# Editing a nanobody against a bacterial plasmid stabilization system protein

Our target is a bacterial plasmid stabilization system protein, or possibly one domain of it: MASYNISWKKSTKKDLKKIPQQEVIKIINAVIALSDNPKPYGSTKLTGSRFTHRIRVGKYRVIYDIHDEEIRIEVVKIGPRGDVYKP

Our starting nanobody, numbered sequentially along its chain, is: QVQLVESGGGVVQPGRSLRLSCAASGFSKNEWMIGWYRQAPGKQRELVASIDYFIEMDNYADSVKGRFTISRDNSKNTMYLQMNSLKPEDTAVYYCATLQEPSDVYEMYWGQGTQVTVSS

Computed backbone of the complex, before any changes:
Amino acid sequence: MASYNISWKKSTKKDLKKIPQQEVIKIINAVIALSDNPKPYGSTKLTGSRFTHRIRVGKYRVIYDIHDEEIRIEVVKIGPRGDVYKP
Amino acid sequence: QVQLVESGGGVVQPGRSLRLSCAASGFSKNEWMIGWYRQAPGKQRELVASIDYFIEMDNYADSVKGRFTISRDNSKNTMYLQMNSLKPEDTAVYYCATLQEPSDVYEMYWGQGTQVTVSS
Repeated sequence: MASYNISWKKSTKKDLKKIPQQEVIKIINAVIALSDNPKPYGSTKLTGSRFTHRIRVGKYRVIYDIHDEEIRIEVVKIGPRGDVYKP
Repeated sequence: QVQLVESGGGVVQPGRSLRLSCAASGFSKNEWMIGWYRQAPGKQRELVASIDYFIEMDNYADSVKGRFTISRDNSKNTMYLQMNSLKPEDTAVYYCATLQEPSDVYEMYWGQGTQVTVSS
């Protein structure tokens, strides 16, 4: 069973700066867990996307892409509900 | 080419101390070590302590605050975790992690881990 490599879009640094430290720790732990389980319980594939998924961490959502052929997960956006869907 | 080498793990009695080291090599720009994570048997890997370039402040898991201290020596590309007042619950494989910034993403790299066992 392959462990997925984790990468983060640079824009997510700005997303995390807006989030309280206690919640950031929970978000980072949840993202790292995706390495062993890219589609955990409660994850949702985004409608209209081929490989983009979402998990919830408290009041926040983590949007990420699963690249199966590269065995890689890329975190794309982090924020409260509503904000993660803005272009 | 990226290599992270952890050392300093071992078997100790409760209440004792250990110091972990993480030496990094093979980075084109070795700006930051990001921290230490641990994984106990049957559990998910969790953040222990970070010196986080990513969010620009030191973070500690609640379970280790006041007992563990993270630090770094930029001249040696080495990050340390001082673990005091060790408890059986701290038993885990400890991993260091770093971010490499090759382009528009941060890529996360891990060491192989070092075992810490705290038992009577």

All structures and binding outcomes here are predictions, untested by experiment.

1. We begin with the binder mutant Asp52→Leu/Phe54→Leu/Ser103→Gly/Met108→Leu, and the modelled interface deteriorates. In the parent sequence, Phe54 of CDR2 lies against the target's Trp8, Lys13 and Leu16, while in CDR3 the Ser103 backbone hydrogen-bonds to target Lys10 and Met108 meets target Ile6 and Ile32. The mutant cannot be placed reliably, and we cannot single out one edit.

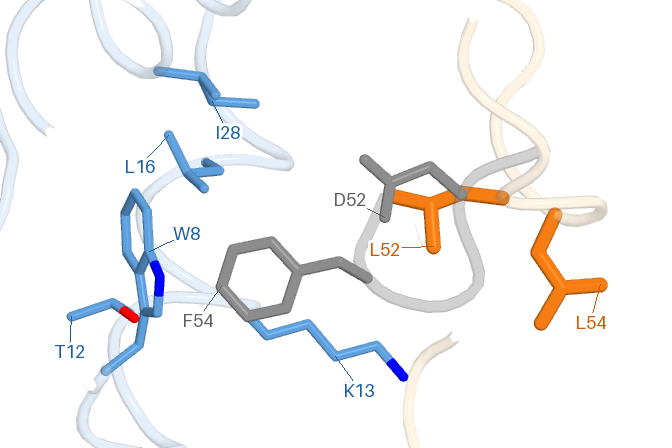
Phe54→Leu/Asp52→Leu overlaid on the parent pose near target Trp8, Lys13, Leu16 and Ile28, with old side chains gray, new ones orange and target residues blue. In every panel, a dashed line is a polar contact in that particular model; the discussion ignores those that don't recur across predictions.

2. Met108→Leu alone is predicted to destabilize the complex. Met108 pairs backbone to backbone with target Ile6 and nestles against target Ile6 and Ile32. Leucine is also hydrophobic, but its branched shape may fit less well than flexible methionine. Without a dependable mutant structure, that remains an inference.

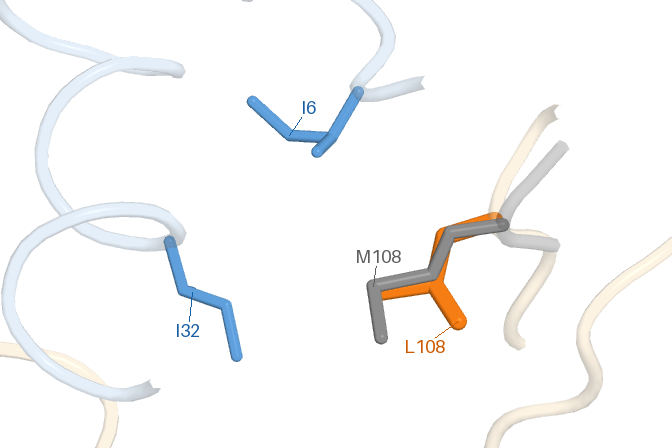
Met108→Leu overlaid on the parent pose, beside target Ile6 and Ile32.

3. With Phe54→Ile/Glu101→Ala/Tyr106→Asn/Glu107→Asp, the modelled interaction gets weaker. In CDR3, Glu101 forms a salt bridge with target Lys10, and Tyr106 rests against target Trp8 and Lys10. The new contacts are uncertain, but removing a charge and two aromatic rings plausibly costs both attraction and packing.

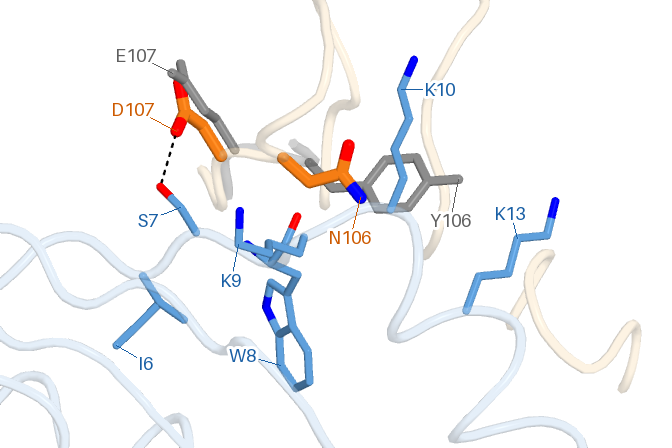
Tyr106→Asn/Glu107→Asp, with target Ile6 through Lys10 and Lys13.

4. The mutant Asp52→Leu/Tyr53→Asn/Glu56→Asp/Met108→Leu is predicted to bind more weakly. Glu56 in CDR2 makes a salt bridge to target Lys17, which the shorter aspartate may struggle to reach. No clear arrangement emerges, however, and Met108→Leu is already unfavorable alone.

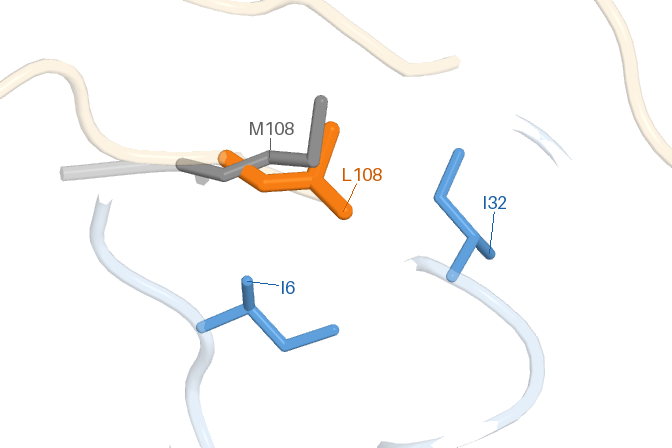
The Met108→Leu edit, with target Ile6 and Ile32.

5. Next comes Tyr106→His, and the modelled interface deteriorates. Tyr106 shares a backbone hydrogen bond with Trp8 in a target strand and covers target Trp8 and Lys10. Histidine's smaller, more polar ring probably covers them less well, though its placement is uncertain.

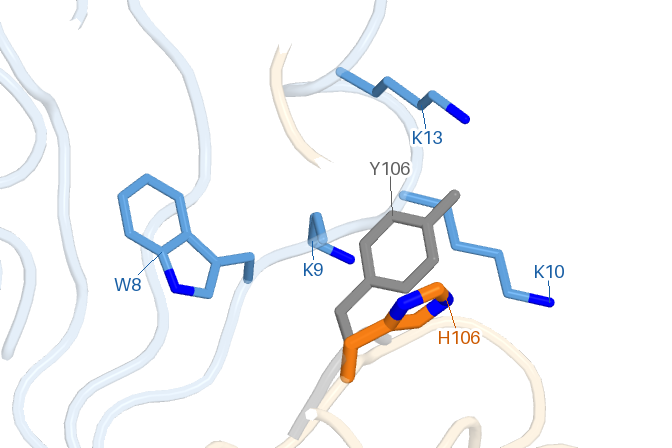
Tyr106→His, with target Trp8, Lys9, Lys10 and Lys13.

6. Met57→Gln/Asp58→Thr/Tyr106→Glu/Met108→Val is predicted to destabilize the complex. The two CDR2 residues only graze target Gln21, whereas Tyr106 and Met108 hold the target strand. Losing those larger side chains is a likely cause, but we have no trustworthy geometry to check. The starting nanobody remains the parent sequence.

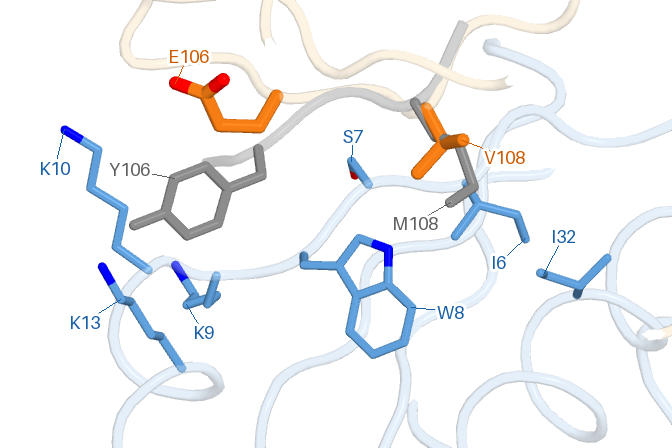
Tyr106→Glu/Met108→Val overlaid on the parent pose, near target Ile6, Trp8, Lys10 and Ile32.

7. With Leu99→Ile/Ser103→Gly/Val105→Tyr/Glu107→Tyr, all in CDR3, the modelled interface improves greatly. Ile99 now meets target Trp8, where leucine had no steady contact. Gly103 loses the hydrogen bond to target Lys10, and both new tyrosines only brush the target, although Val105 had packed against its Ser7 and Trp8. Elsewhere, binder Trp32 in CDR1 takes over target Trp8 and Leu16 from Phe54, Met33 gains target Ile28, and Ile55 leaves target Val24. This repacking may explain the gain, but no single edit can claim it. All four enter the parent sequence.

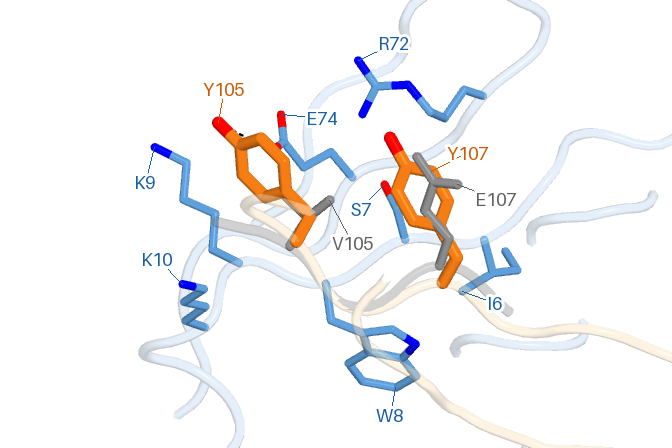
Val105→Tyr/Glu107→Tyr, with target Ile6 through Lys10, Arg72 and Glu74.

8. Asp58→Glu/Glu101→Val/Asp104→Trp/Tyr107→Arg is predicted to bind much more weakly than this new parent sequence. Valine cannot keep the salt bridge from Glu101 to target Lys10, and arginine could bring positive charge near target Arg72. Either might hurt, but the mutant's position is unresolved.

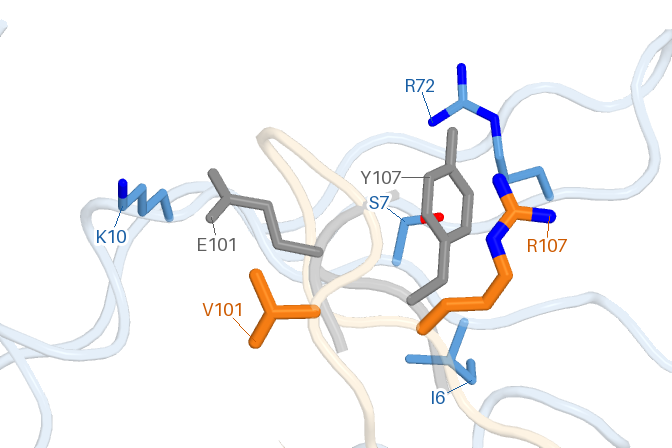
Tyr107→Arg/Glu101→Val, with target Ile6, Ser7, Lys10 and Arg72.

9. For Trp32→Ile/Asp58→His/Glu101→Gln/Tyr105→Trp, the modelled interaction gets far weaker. The binder's Trp32 spans target Trp8, Lys13 and Leu16, a surface isoleucine is probably too small to cover. Glutamine also removes the charge facing target Lys10. No convincing complex forms in the prediction, and the effects cannot be separated.

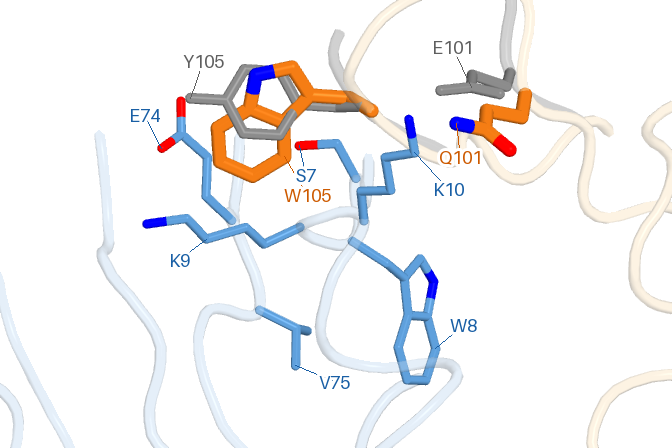
Tyr105→Trp/Glu101→Gln, with target Ser7 through Lys10, Glu74 and Val75.

10. The single CDR1 edit Met33→Phe is predicted to destabilize the complex severely. Methionine sits against Ile28 on a target helix. A rigid, bulkier ring may crowd that spot, which would fit the mutant's lack of a well-defined binding position.

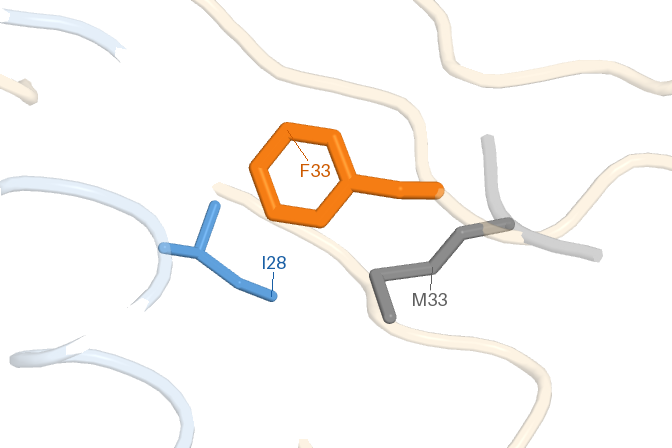
Met33→Phe beside target Ile28.

11. With Ile99→Leu/Glu101→Met/Asp104→Tyr/Tyr107→Phe, the modelled interface deteriorates sharply. Leu99 still touches target Trp8, Phe107 settles against target Ser7, and binder Met57 gains target Gln21. Met101 keeps the packing against target Lys10 but loses the salt bridge, and framework Arg45 leaves target Ile32. The added packing apparently fails to compensate, and the missing charge is one plausible cause.

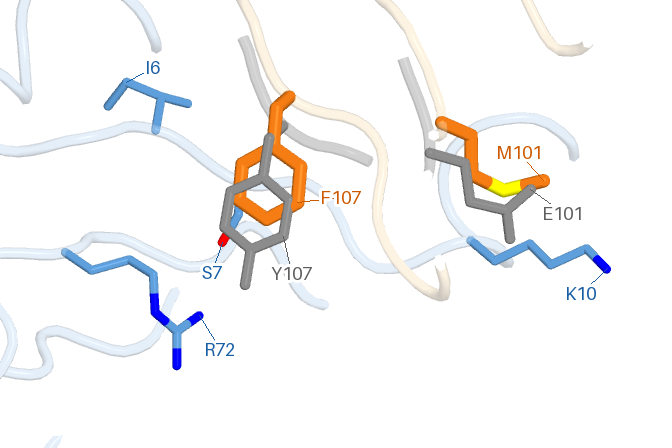
Tyr107→Phe/Glu101→Met, with target Ile6, Ser7, Lys10 and Arg72.

12. Asp58→Thr, in CDR2, is predicted to bind far more weakly. Aspartate hardly reaches target Gln21, while threonine gains a backbone hydrogen bond to it. The contacts do not explain this result.

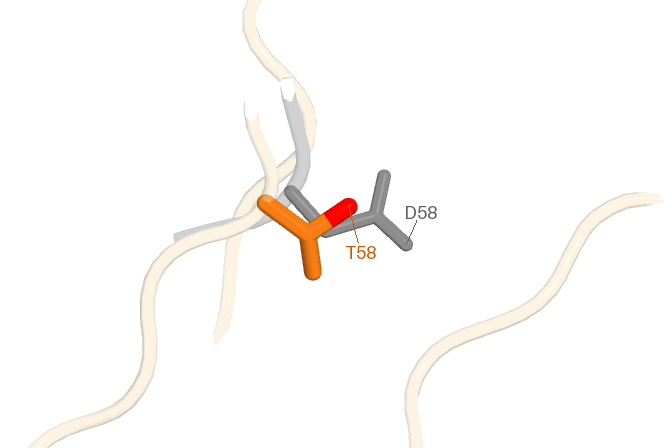
Asp58→Thr, with no target residue close enough to draw.

13. With Ile55→Lys, also in CDR2, the modelled interaction gets stronger. Isoleucine only skims target Lys17. Lysine lies along it and hydrogen-bonds to the backbone of target Leu16 and Ile19, while binder Gly103 gains a backbone hydrogen bond to target Lys10. A long side chain ending in an amine probably suits the carbonyls exposed where the target helix gives way to a loop. This edit joins the parent sequence.

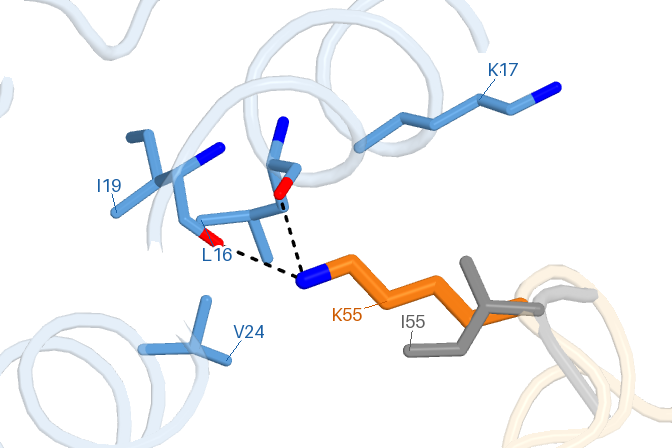
Ile55→Lys, with target Leu16, Lys17, Ile19 and Val24.

14. We try Met108→Leu on this parent sequence, and the modelled interface deteriorates markedly. Leucine keeps the backbone bond to target Ile6 and the packing against target Ile6 and Ile32. Elsewhere, binder Asp52 and Lys55 gain hydrogen bonds to target Gln21, but binder Tyr37, Arg45 and Phe54 lose target Ile28, Ile32 and Lys14, respectively. The branched side chain may shift how the whole nanobody sits.

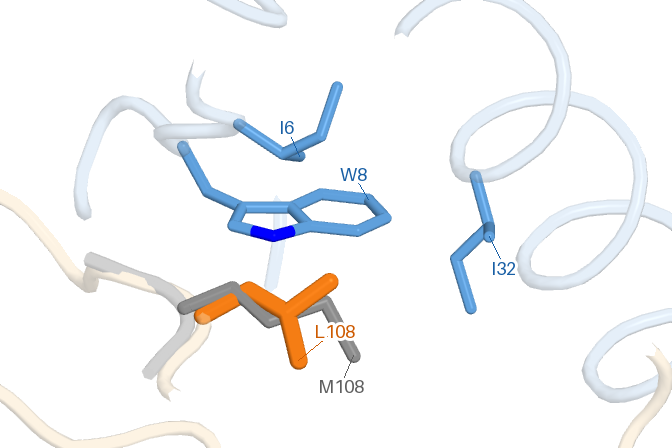
Met108→Leu, with target Ile6, Trp8 and Ile32.

15. Met33→Tyr/Lys55→Tyr/Gly103→Trp/Met108→Tyr is predicted to destabilize the complex greatly. Rings replace both methionines that meet the target's isoleucines, the lysine that bonds to its backbone, and the glycine beside its Lys10. Crowding seems likely, although the new contacts cannot be assigned.

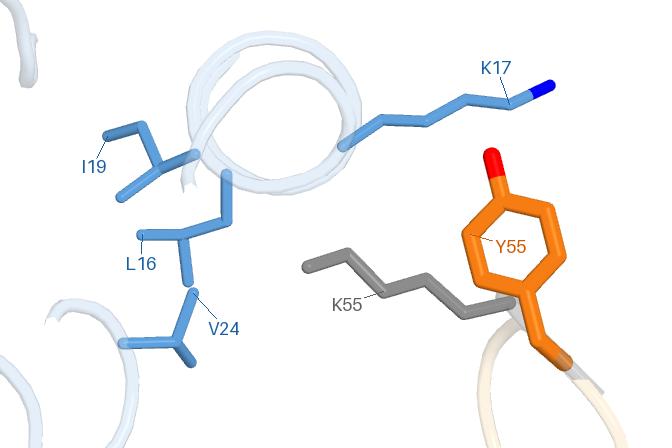
Lys55→Tyr overlaid on the parent pose, near target Leu16, Lys17, Ile19 and Val24.

16. For Phe54→Tyr/Ile99→Val/Tyr105→Asp/Tyr106→Phe, the modelled interaction gets much weaker. In the parent sequence, Tyr106 now hydrogen-bonds to target Lys13, and phenylalanine lacks the hydroxyl for that. Smaller residues at 99 and 105 may also loosen packing against target Trp8 and Ser7. With no reliable mutant structure, these remain possibilities.

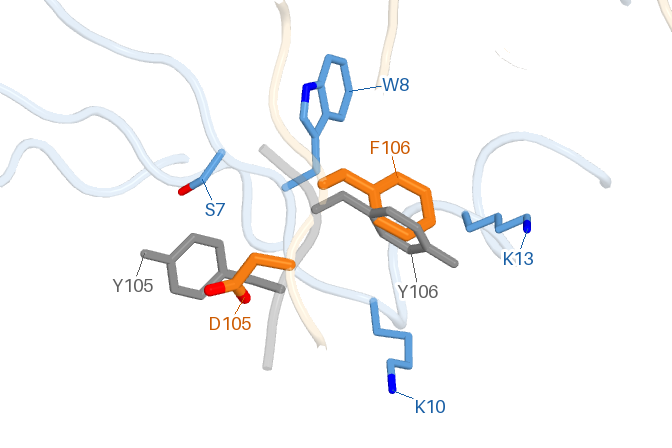
Tyr106→Phe/Tyr105→Asp, with target Ser7, Trp8, Lys10 and Lys13.

17. Phe54→Tyr/Lys55→Asp/Glu101→Tyr/Met108→Glu is predicted to bind far more weakly. Aspartate cannot donate lysine's hydrogen bonds, tyrosine cannot form the salt bridge to target Lys10, and glutamate would put a charge against target Ile6 and Ile32. Each could contribute, but the mutant's orientation is too uncertain to tell.

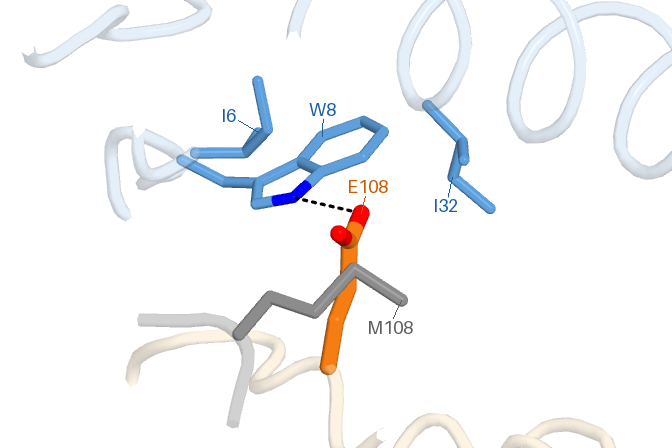
Met108→Glu, with target Ile6, Trp8 and Ile32.

The best design overall is mutant 13, which carries Ile55→Lys/Leu99→Ile/Ser103→Gly/Val105→Tyr/Glu107→Tyr. It is predicted to bind much more tightly than the starting nanobody, and its interface is modelled with moderate confidence.

Its sequence is: QVQLVESGGGVVQPGRSLRLSCAASGFSKNEWMIGWYRQAPGKQRELVASIDYFKEMDNYADSVKGRFTISRDNSKNTMYLQMNSLKPEDTAVYYCATIQEPGDYYYMYWGQGTQVTVSS

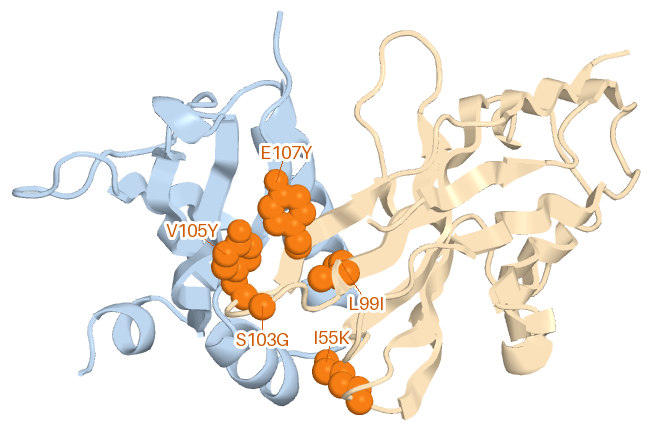
The final complex, with the target pale blue, the binder pale orange and side chains that differ from the start as orange spheres.

So what does this target want? Along its strand, the predictions favor backbone pairing from binder Tyr106 and Met108 to target Trp8 and Ile6, with tyrosine's ring and methionine's flexible chain preserved. They favor hydrophobic cover for target Trp8 from binder Trp32 and Ile99, and an acid at 101 facing target Lys10, although that evidence comes only from combined edits.

On the target's helices, the favored design covers Ile25, Ile28 and Ile32 with binder Met33 and the framework residues Tyr37, Arg45, Leu47 and Trp110. In CDR2, the predictions favor lysine at 55 to reach the target backbone, and aspartate over threonine at 58, next to the hydrogen bond from binder Asn59 to target Gln21.

The predictions argue against a bulky ring at binder position 33, histidine at 106, even the conservative leucine at 108 and, more tentatively, a neutral residue at 101.